# Minibinder changes at the interface with 3-aminobutyryl-CoA ammonia-lyase

The target was 3-aminobutyryl-CoA ammonia-lyase from Actinoplanes.

Target sequence: MITVTHRRYVPYAHAHYAGNLVDGAYSLGLFGDVATEICIRLDGDEGLFASYDDVQFKAPVRAGDVLEISGTVTKTGTRSRKIAFEVRVVCRGTGGSAAEVLPEPIVATTAVGTVVVPAKP

Starting binder sequence: GRPYKVTMVLEGLSPEEREKAKAALDRALRILRAYGYSDSEIESVLLRGYKRDGKLVVNFSFKVFDPKEKEDYVLFVSIRPDGRVSSQLMELD

Predicted starting complex, target first:
Amino acid sequence: MITVTHRRYVPYAHAHYAGNLVDGAYSLGLFGDVATEICIRLDGDEGLFASYDDVQFKAPVRAGDVLEISGTVTKTGTRSRKIAFEVRVVCRGTGGSAAEVLPEPIVATTAVGTVVVPAKP
Amino acid sequence: GRPYKVTMVLEGLSPEEREKAKAALDRALRILRAYGYSDSEIESVLLRGYKRDGKLVVNFSFKVFDPKEKEDYVLFVSIRPDGRVSSQLMELD
């Protein structure tokens, strides 16, 4: 079982809605980056992202958040890798330039994705 | 609507580029049909739009059920900024 975790500060350029909310697709893009690293580590190939299943938007992501983005391989086929993804908010602004490390991370988005790589001999 | 889910991941695109990426689905569907699949075989579509070297790239992943082989396949279609199209069909497992 392999888990890859990225960390990212969400730039204010991504604020799309009131309350500095970002589009849910932002999290899916971040999952793609994690999946690429997984494929590189396991297969020596960046892989091709094939599909998403079970995408759940549980809480908002805001510009100024610090995120942890994790992917864990849950199934390995000949060409496929199934990955369980999670985005967690670990730091968040509290007003003006003030911010805090959250005592409990907020799980914002989960998904299951499938990537494919060249078959091995 | 469509009989299948389309998930769109559009990163760093202007409003015009977002519409261009969405409109590319019809072209990608013609490629799918050239492989012998109809819309009824599509289980899902992932559309990814982003910029490489300042130019729009649109990639499609069509998860399809092949009724002859009774297996899931993925057709990848990439539409490059110069209008060239590449495609690759892979058995999922």

All structures and binding outcomes were predicted by computer, not measured.

## The binder's C-terminal end and central strands

In round 1, M90Q and D93E made for a far worse predicted binder than the parent, here the starting design. Binder M90 had rested on target V116, while binder D93 had hydrogen-bonded to target T78, R79 and S80. The variant could not be placed reliably. A polar glutamine may have suited the valine poorly, or the longer acid may have overshot its partners.

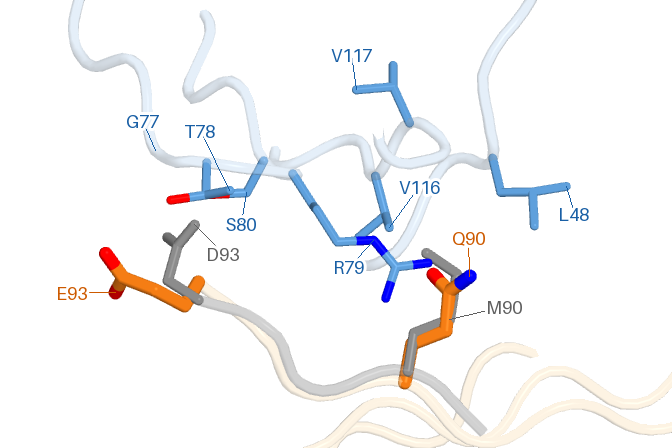
Binder changes M90Q and D93E near target T78, R79, S80 and V116, with old side chains gray, new ones orange and target residues blue. These views use one predicted model apiece and draw its polar contacts as dashes; the discussion ignores those that don't recur across predictions.

Round 2 introduced S61F and F76N, likely giving a far poorer binder than the parent. Binder S61 had hydrogen-bonded to the backbone of target F49, and binder F76 had covered target L48, A50 and V116. No dependable complex emerged. Phenylalanine cannot replace a hydroxyl's hydrogen bond, and asparagine offers little hydrophobic surface, so either change could have been responsible.

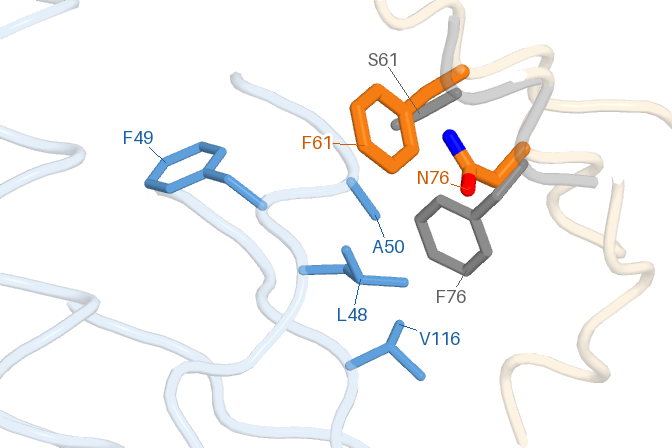
Binder changes S61F and F76N with target L48, F49, A50 and V116.

In round 3, L46E and L92Y were predicted to make the binder stick much less tightly. Binder L46 had lain against target F49 and Y52, whereas binder L92 had only grazed the target. The variant's position was uncertain, but a charge facing two aromatic residues seemed the likelier liability.

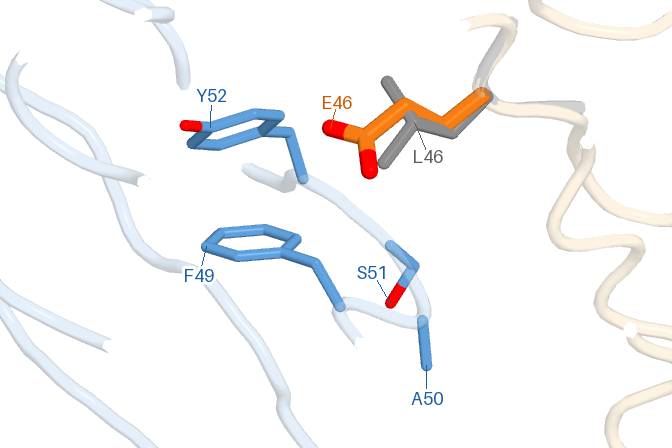
Binder change L46E, overlaid on the parent's pose, beside target F49 and Y52.

In round 4, S61M and E91Y made for a much worse modelled binder, with no trustworthy placement. They removed both the hydroxyl that bonded to target F49 and the acid that formed a salt bridge with target R79. Methionine may also have been too bulky beside target A50.

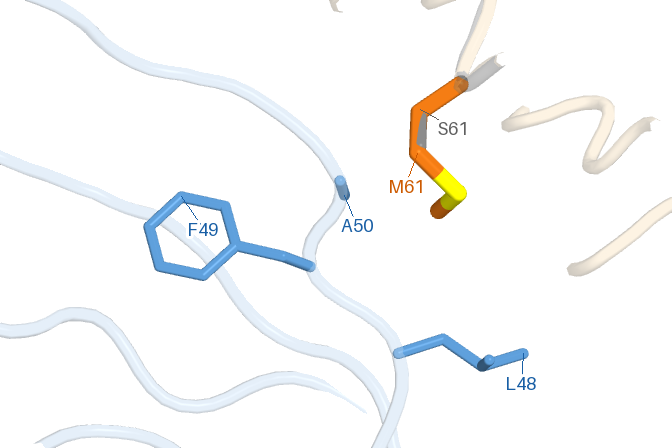
Binder change S61M, overlaid on the parent's pose, beside target L48, F49 and A50.

## The binder's first strand and sheet centre

Round 5 introduced T7V and E11L, likely giving a better binder than the parent. Both original residues had made only glancing contact. Binder V7 now met target Y52, and binder L11, in the loop after the first strand, settled against target A25 and Y26. Nonpolar side chains plausibly extended the hydrophobic interface, although their separate contributions were unknown. Both changes were carried forward.

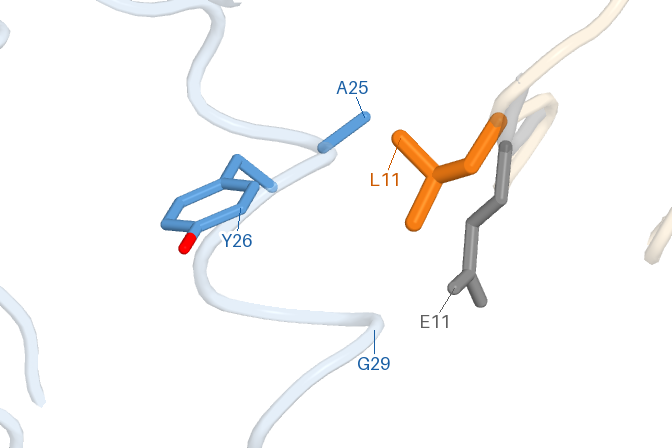
Binder change E11L with target A25, Y26 and G29.

In round 6, S61I and V74I were predicted to loosen binding greatly. Both isoleucines still touched target A50, but the hydrogen bond to target F49 was gone. Binder F76 also parted from target A50 and V116, and binder M90 from target V116, suggesting that extra bulk held the sheet away from the target.

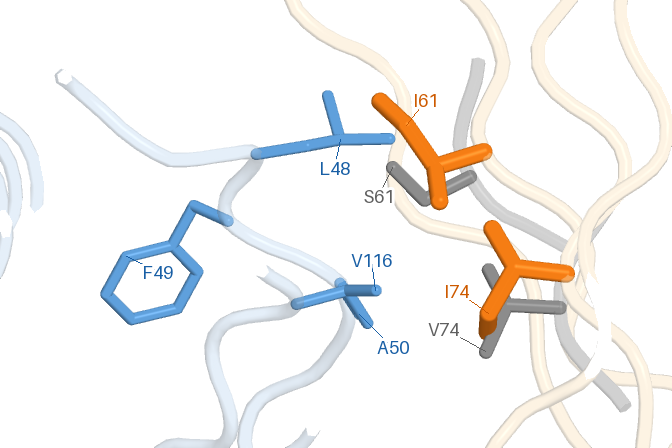
Binder changes S61I and V74I with target L48, F49, A50 and V116.

## Around target R79 and D53

In round 7, R18K and E91P made for a better predicted binder, and both were kept. Binder position 18, in the first helix, had no consistent target contact with either side chain. Binder P91 leaned on target R79 in place of the earlier salt bridge and backbone hydrogen bond, and binder D93 gained contact with target S80. Proline may have stiffened the end of the chain in a useful shape, but its effect was not isolated.

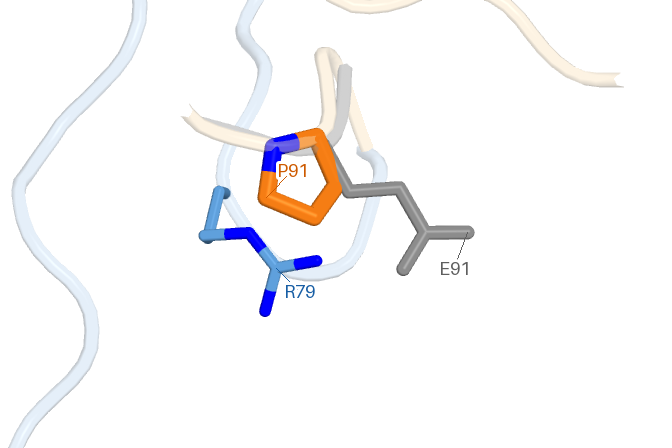
Binder change E91P with target R79.

Round 8 introduced S44H and K63H, likely giving a far poorer binder than the parent. Binder H44 reached target S51, Y52 and D53 and hydrogen-bonded to the Y52 backbone, where serine had hardly engaged. Binder H63, however, lacked the lysine's salt bridge to target D53 and only brushed target S51, while binder D93 lost its packing against target S80. These losses apparently outweighed the new contacts.

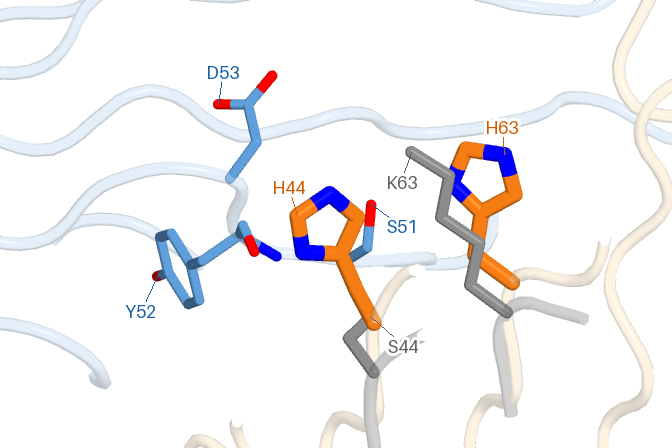
Binder changes S44H and K63H with target S51, Y52 and D53.

In round 9, V74L and D93N were predicted to leave the binder sticking about as before, and the parent was retained. Binder L74 and Q88 gained contact with target L48, and binder N93 bonded through its backbone to target T78, R79 and S80. Meanwhile, binder V7 left target Y52, and binder F76 left target A50 and V116. Gains and losses seemed to cancel.

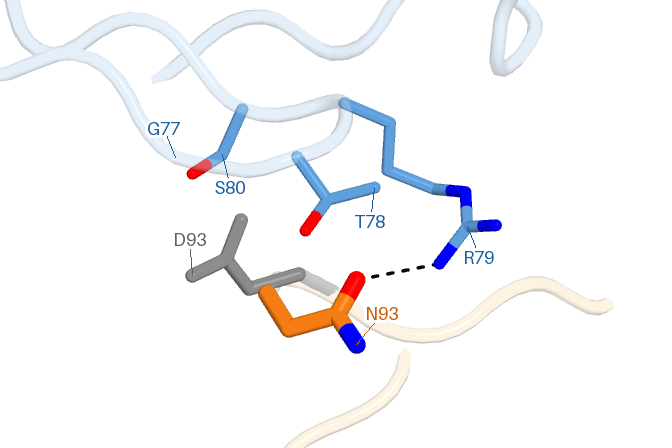
Binder change D93N with target G77, T78, R79 and S80.

In round 10, M90L and P91Y made for a far worse computed binder. Binder L90 scarcely reached target V116, perhaps because leucine is shorter and less flexible than methionine. Binder Y91 exchanged the proline's packing against target R79 for a backbone hydrogen bond. Binder K63 and D93 also lost close packing with target S51 and S80, respectively.

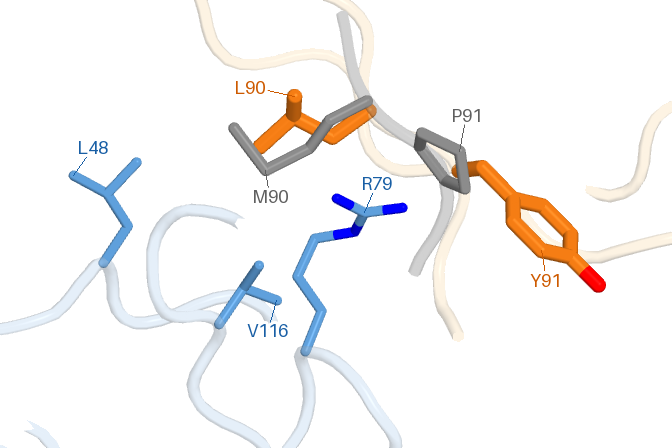
Binder changes M90L and P91Y with target L48, R79 and V116.

Round 11 introduced S44D and Q88S, likely giving a much poorer binder than the parent. Binder D44 put a negative charge near target D53, and binder S88 lost a faint contact with target L48. Binder K63 separated from target S51, although binder K5 gained a hydrogen bond to the backbone of target Y52. Repulsion between the two acids was a plausible cause.

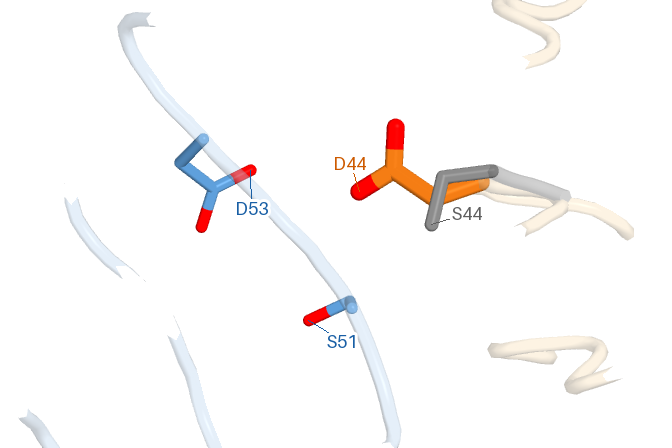
Binder change S44D with target S51 and D53.

## The sheet over target L48 to Y52

In round 12, V9M and R48Y left the predicted grip on the target about the same, and neither was kept. Binder M9 retained the valine's contact with target L28 and added target G29, F49 and Y52, while binder Y48 only skimmed the surface. Binder L10 engaged target A25 as binder L11 shifted from that residue to target G29. Additional contacts thus did not guarantee a better prediction.

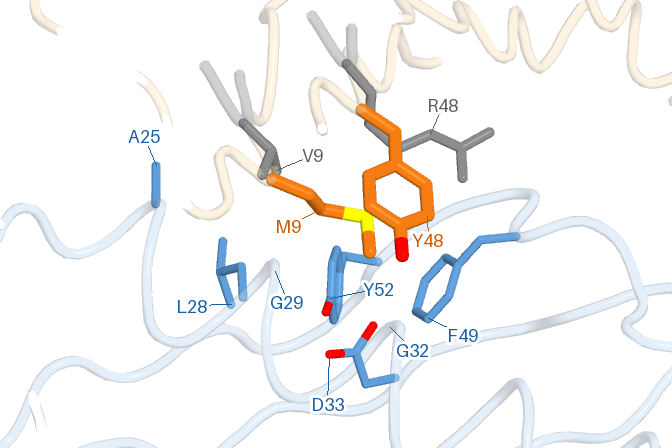
Binder changes V9M and R48Y with target A25, L28, G29, F49 and Y52.

In round 13, S61V and L92E made for a far worse predicted binder that found no reliable position. Valine could not supply the serine's hydrogen bond to target F49, and glutamate introduced charge where leucine had lightly touched a patch including target A50 and V116. The result fitted a need for serine at binder position 61 without isolating it.

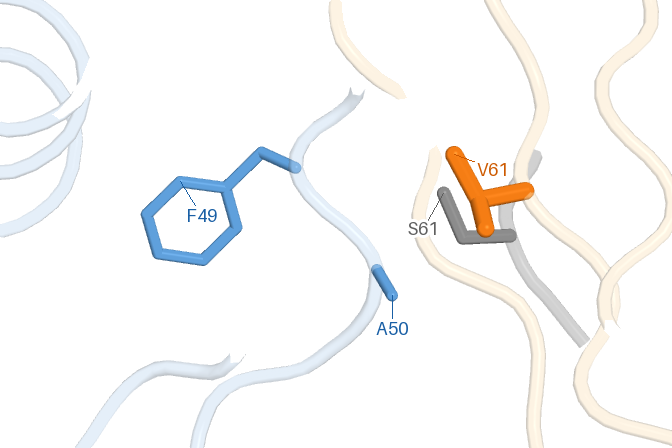
Binder change S61V with target F49 and A50.

Round 14 introduced S44N and M90Y, likely giving a better binder than the parent. Binder N44 hydrogen-bonded to target D53 and the backbone of target Y52, as a neutral amide can without repelling the acid. Binder Y90 lay against target L48 and P118, where methionine had met target V116, so its ring may have covered that nonpolar patch better. Binder F76 gained target F49, and binder D93 traded some loop contacts for a salt bridge with target R79 and a backbone bond with target T78. Both changes were carried forward, with the credit undivided.

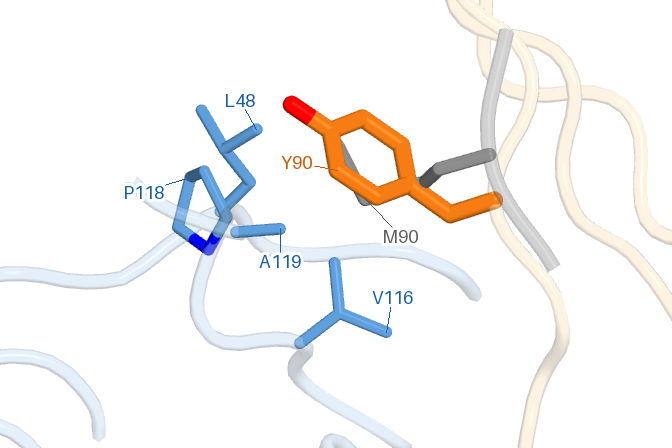
Binder change M90Y with target L48, V116 and P118.

In round 15, R48L and V74G were predicted to make the binder hold much less tightly, and its placement became uncertain. Binder R48 had been marginal at target F49, whereas binder V74 had sat against target A50. Glycine removed that side chain and, as a poor strand former, may also have weakened the sheet.

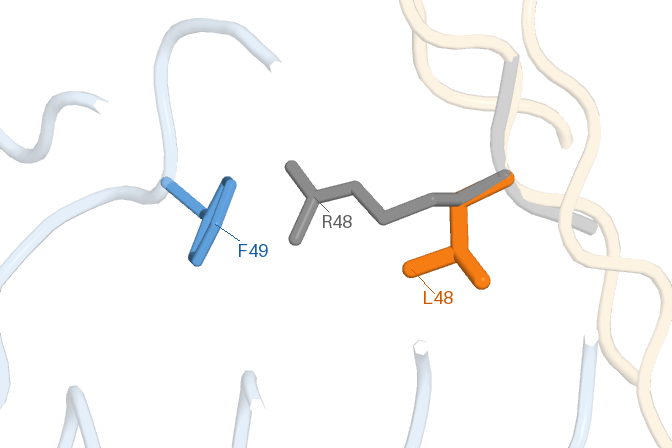
Binder change R48L, overlaid on the parent's pose, beside target F49.

## The margins of the interface

In round 16, N59D and Q88E made for a worse modelled binder. Neither binder position contacted the target consistently before or after. Both changes added negative charge, but the contacts did not explain the result.

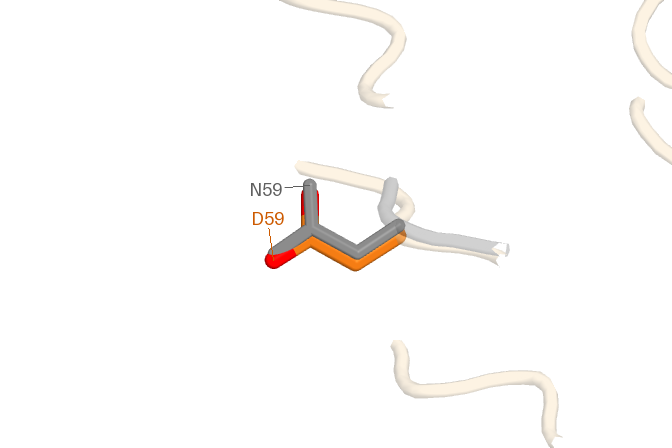
Binder change N59D, with no target residue near enough to be drawn.

Round 17 introduced L11F and the reversion Y90M, likely giving a poorer binder than the parent. Binder F11 kept target A25 and Y26 and added target H14, V22 and D23. Binder M90 returned to target V116, giving up target L48 and P118, while binder F76 lost target F49 and binder D93 lost its salt bridge. This suggested that tyrosine had supported those neighbouring contacts, although a cost from the phenylalanine could not be excluded.

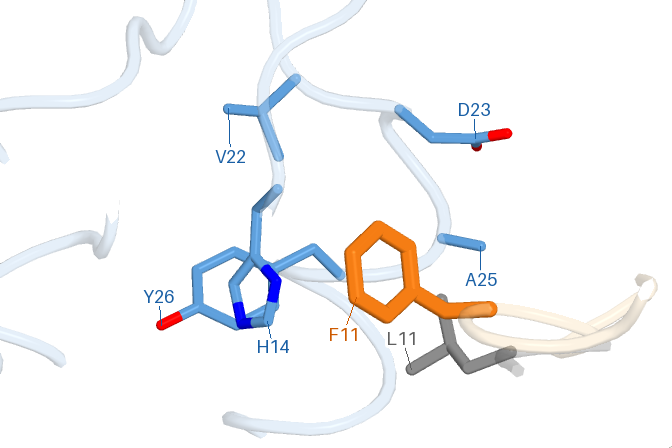
Binder change L11F with target H14, V22, D23, A25 and Y26.

In round 18, N44V and R48M were predicted to make the binder stick far less tightly. Binder V44 lost the hydrogen bonds to target Y52 and D53, while binder M48, like the arginine, only grazed target F49. Binder L11 also left target Y26, and binder Y90 left target L48. Loss of the amide was the likelier cause.

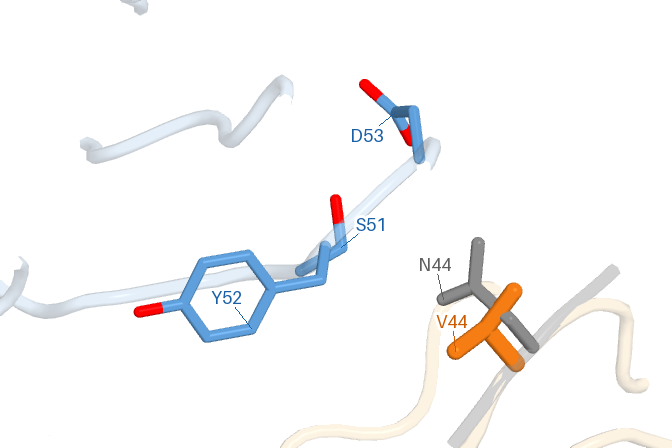
Binder change N44V with target S51, Y52 and D53.

## The interface as a whole

The best design came from round 14 and carried T7V, E11L, R18K, S44N, M90Y and E91P. It was predicted to be a far better binder than the starting design, and its interface was modelled with confidence.

Final binder sequence: GRPYKVVMVLLGLSPEEKEKAKAALDRALRILRAYGYSDSEIENVLLRGYKRDGKLVVNFSFKVFDPKEKEDYVLFVSIRPDGRVSSQLYPLD

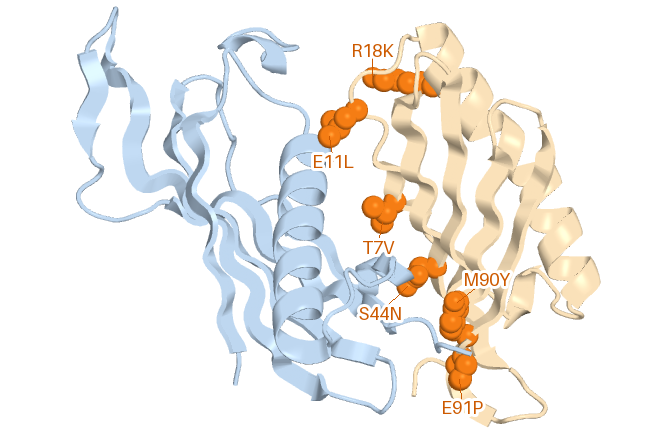
The final complex, with the target pale blue, the binder pale orange and side chains that differ from the start shown as orange spheres.

The predictions favored a largely hydrophobic sheet over target L48, F49, A50 and Y52, supplied by binder L46, V74 and F76. Within it, they favored a small hydrogen-bonding residue, binder S61, at the backbone of target F49. Nonpolar binder V7, V9 and L11 extended the surface to target Y52, L28, A25 and Y26, and aromatic binder Y90 covered target L48 and P118. Near target D53, the favored partners were a neutral amide and a positive charge, binder N44 and K63. At the target's T78 and R79 loop, they were binder P91 and the hydrogen-bonding D93, with asparagine tolerated at position 93 in one variant.

Because changes came in pairs, these single-position preferences remained inferences. The predictions disfavored designs with larger nonpolar residues at binder position 61, polar residues at 46 or 76, glycine at 74, an acid or valine at 44, histidines at 44 and 63, glutamine or leucine at 90, or tyrosine at 91. Added contacts were generally not enough when they came at the expense of the central packing or the polar bonds around it.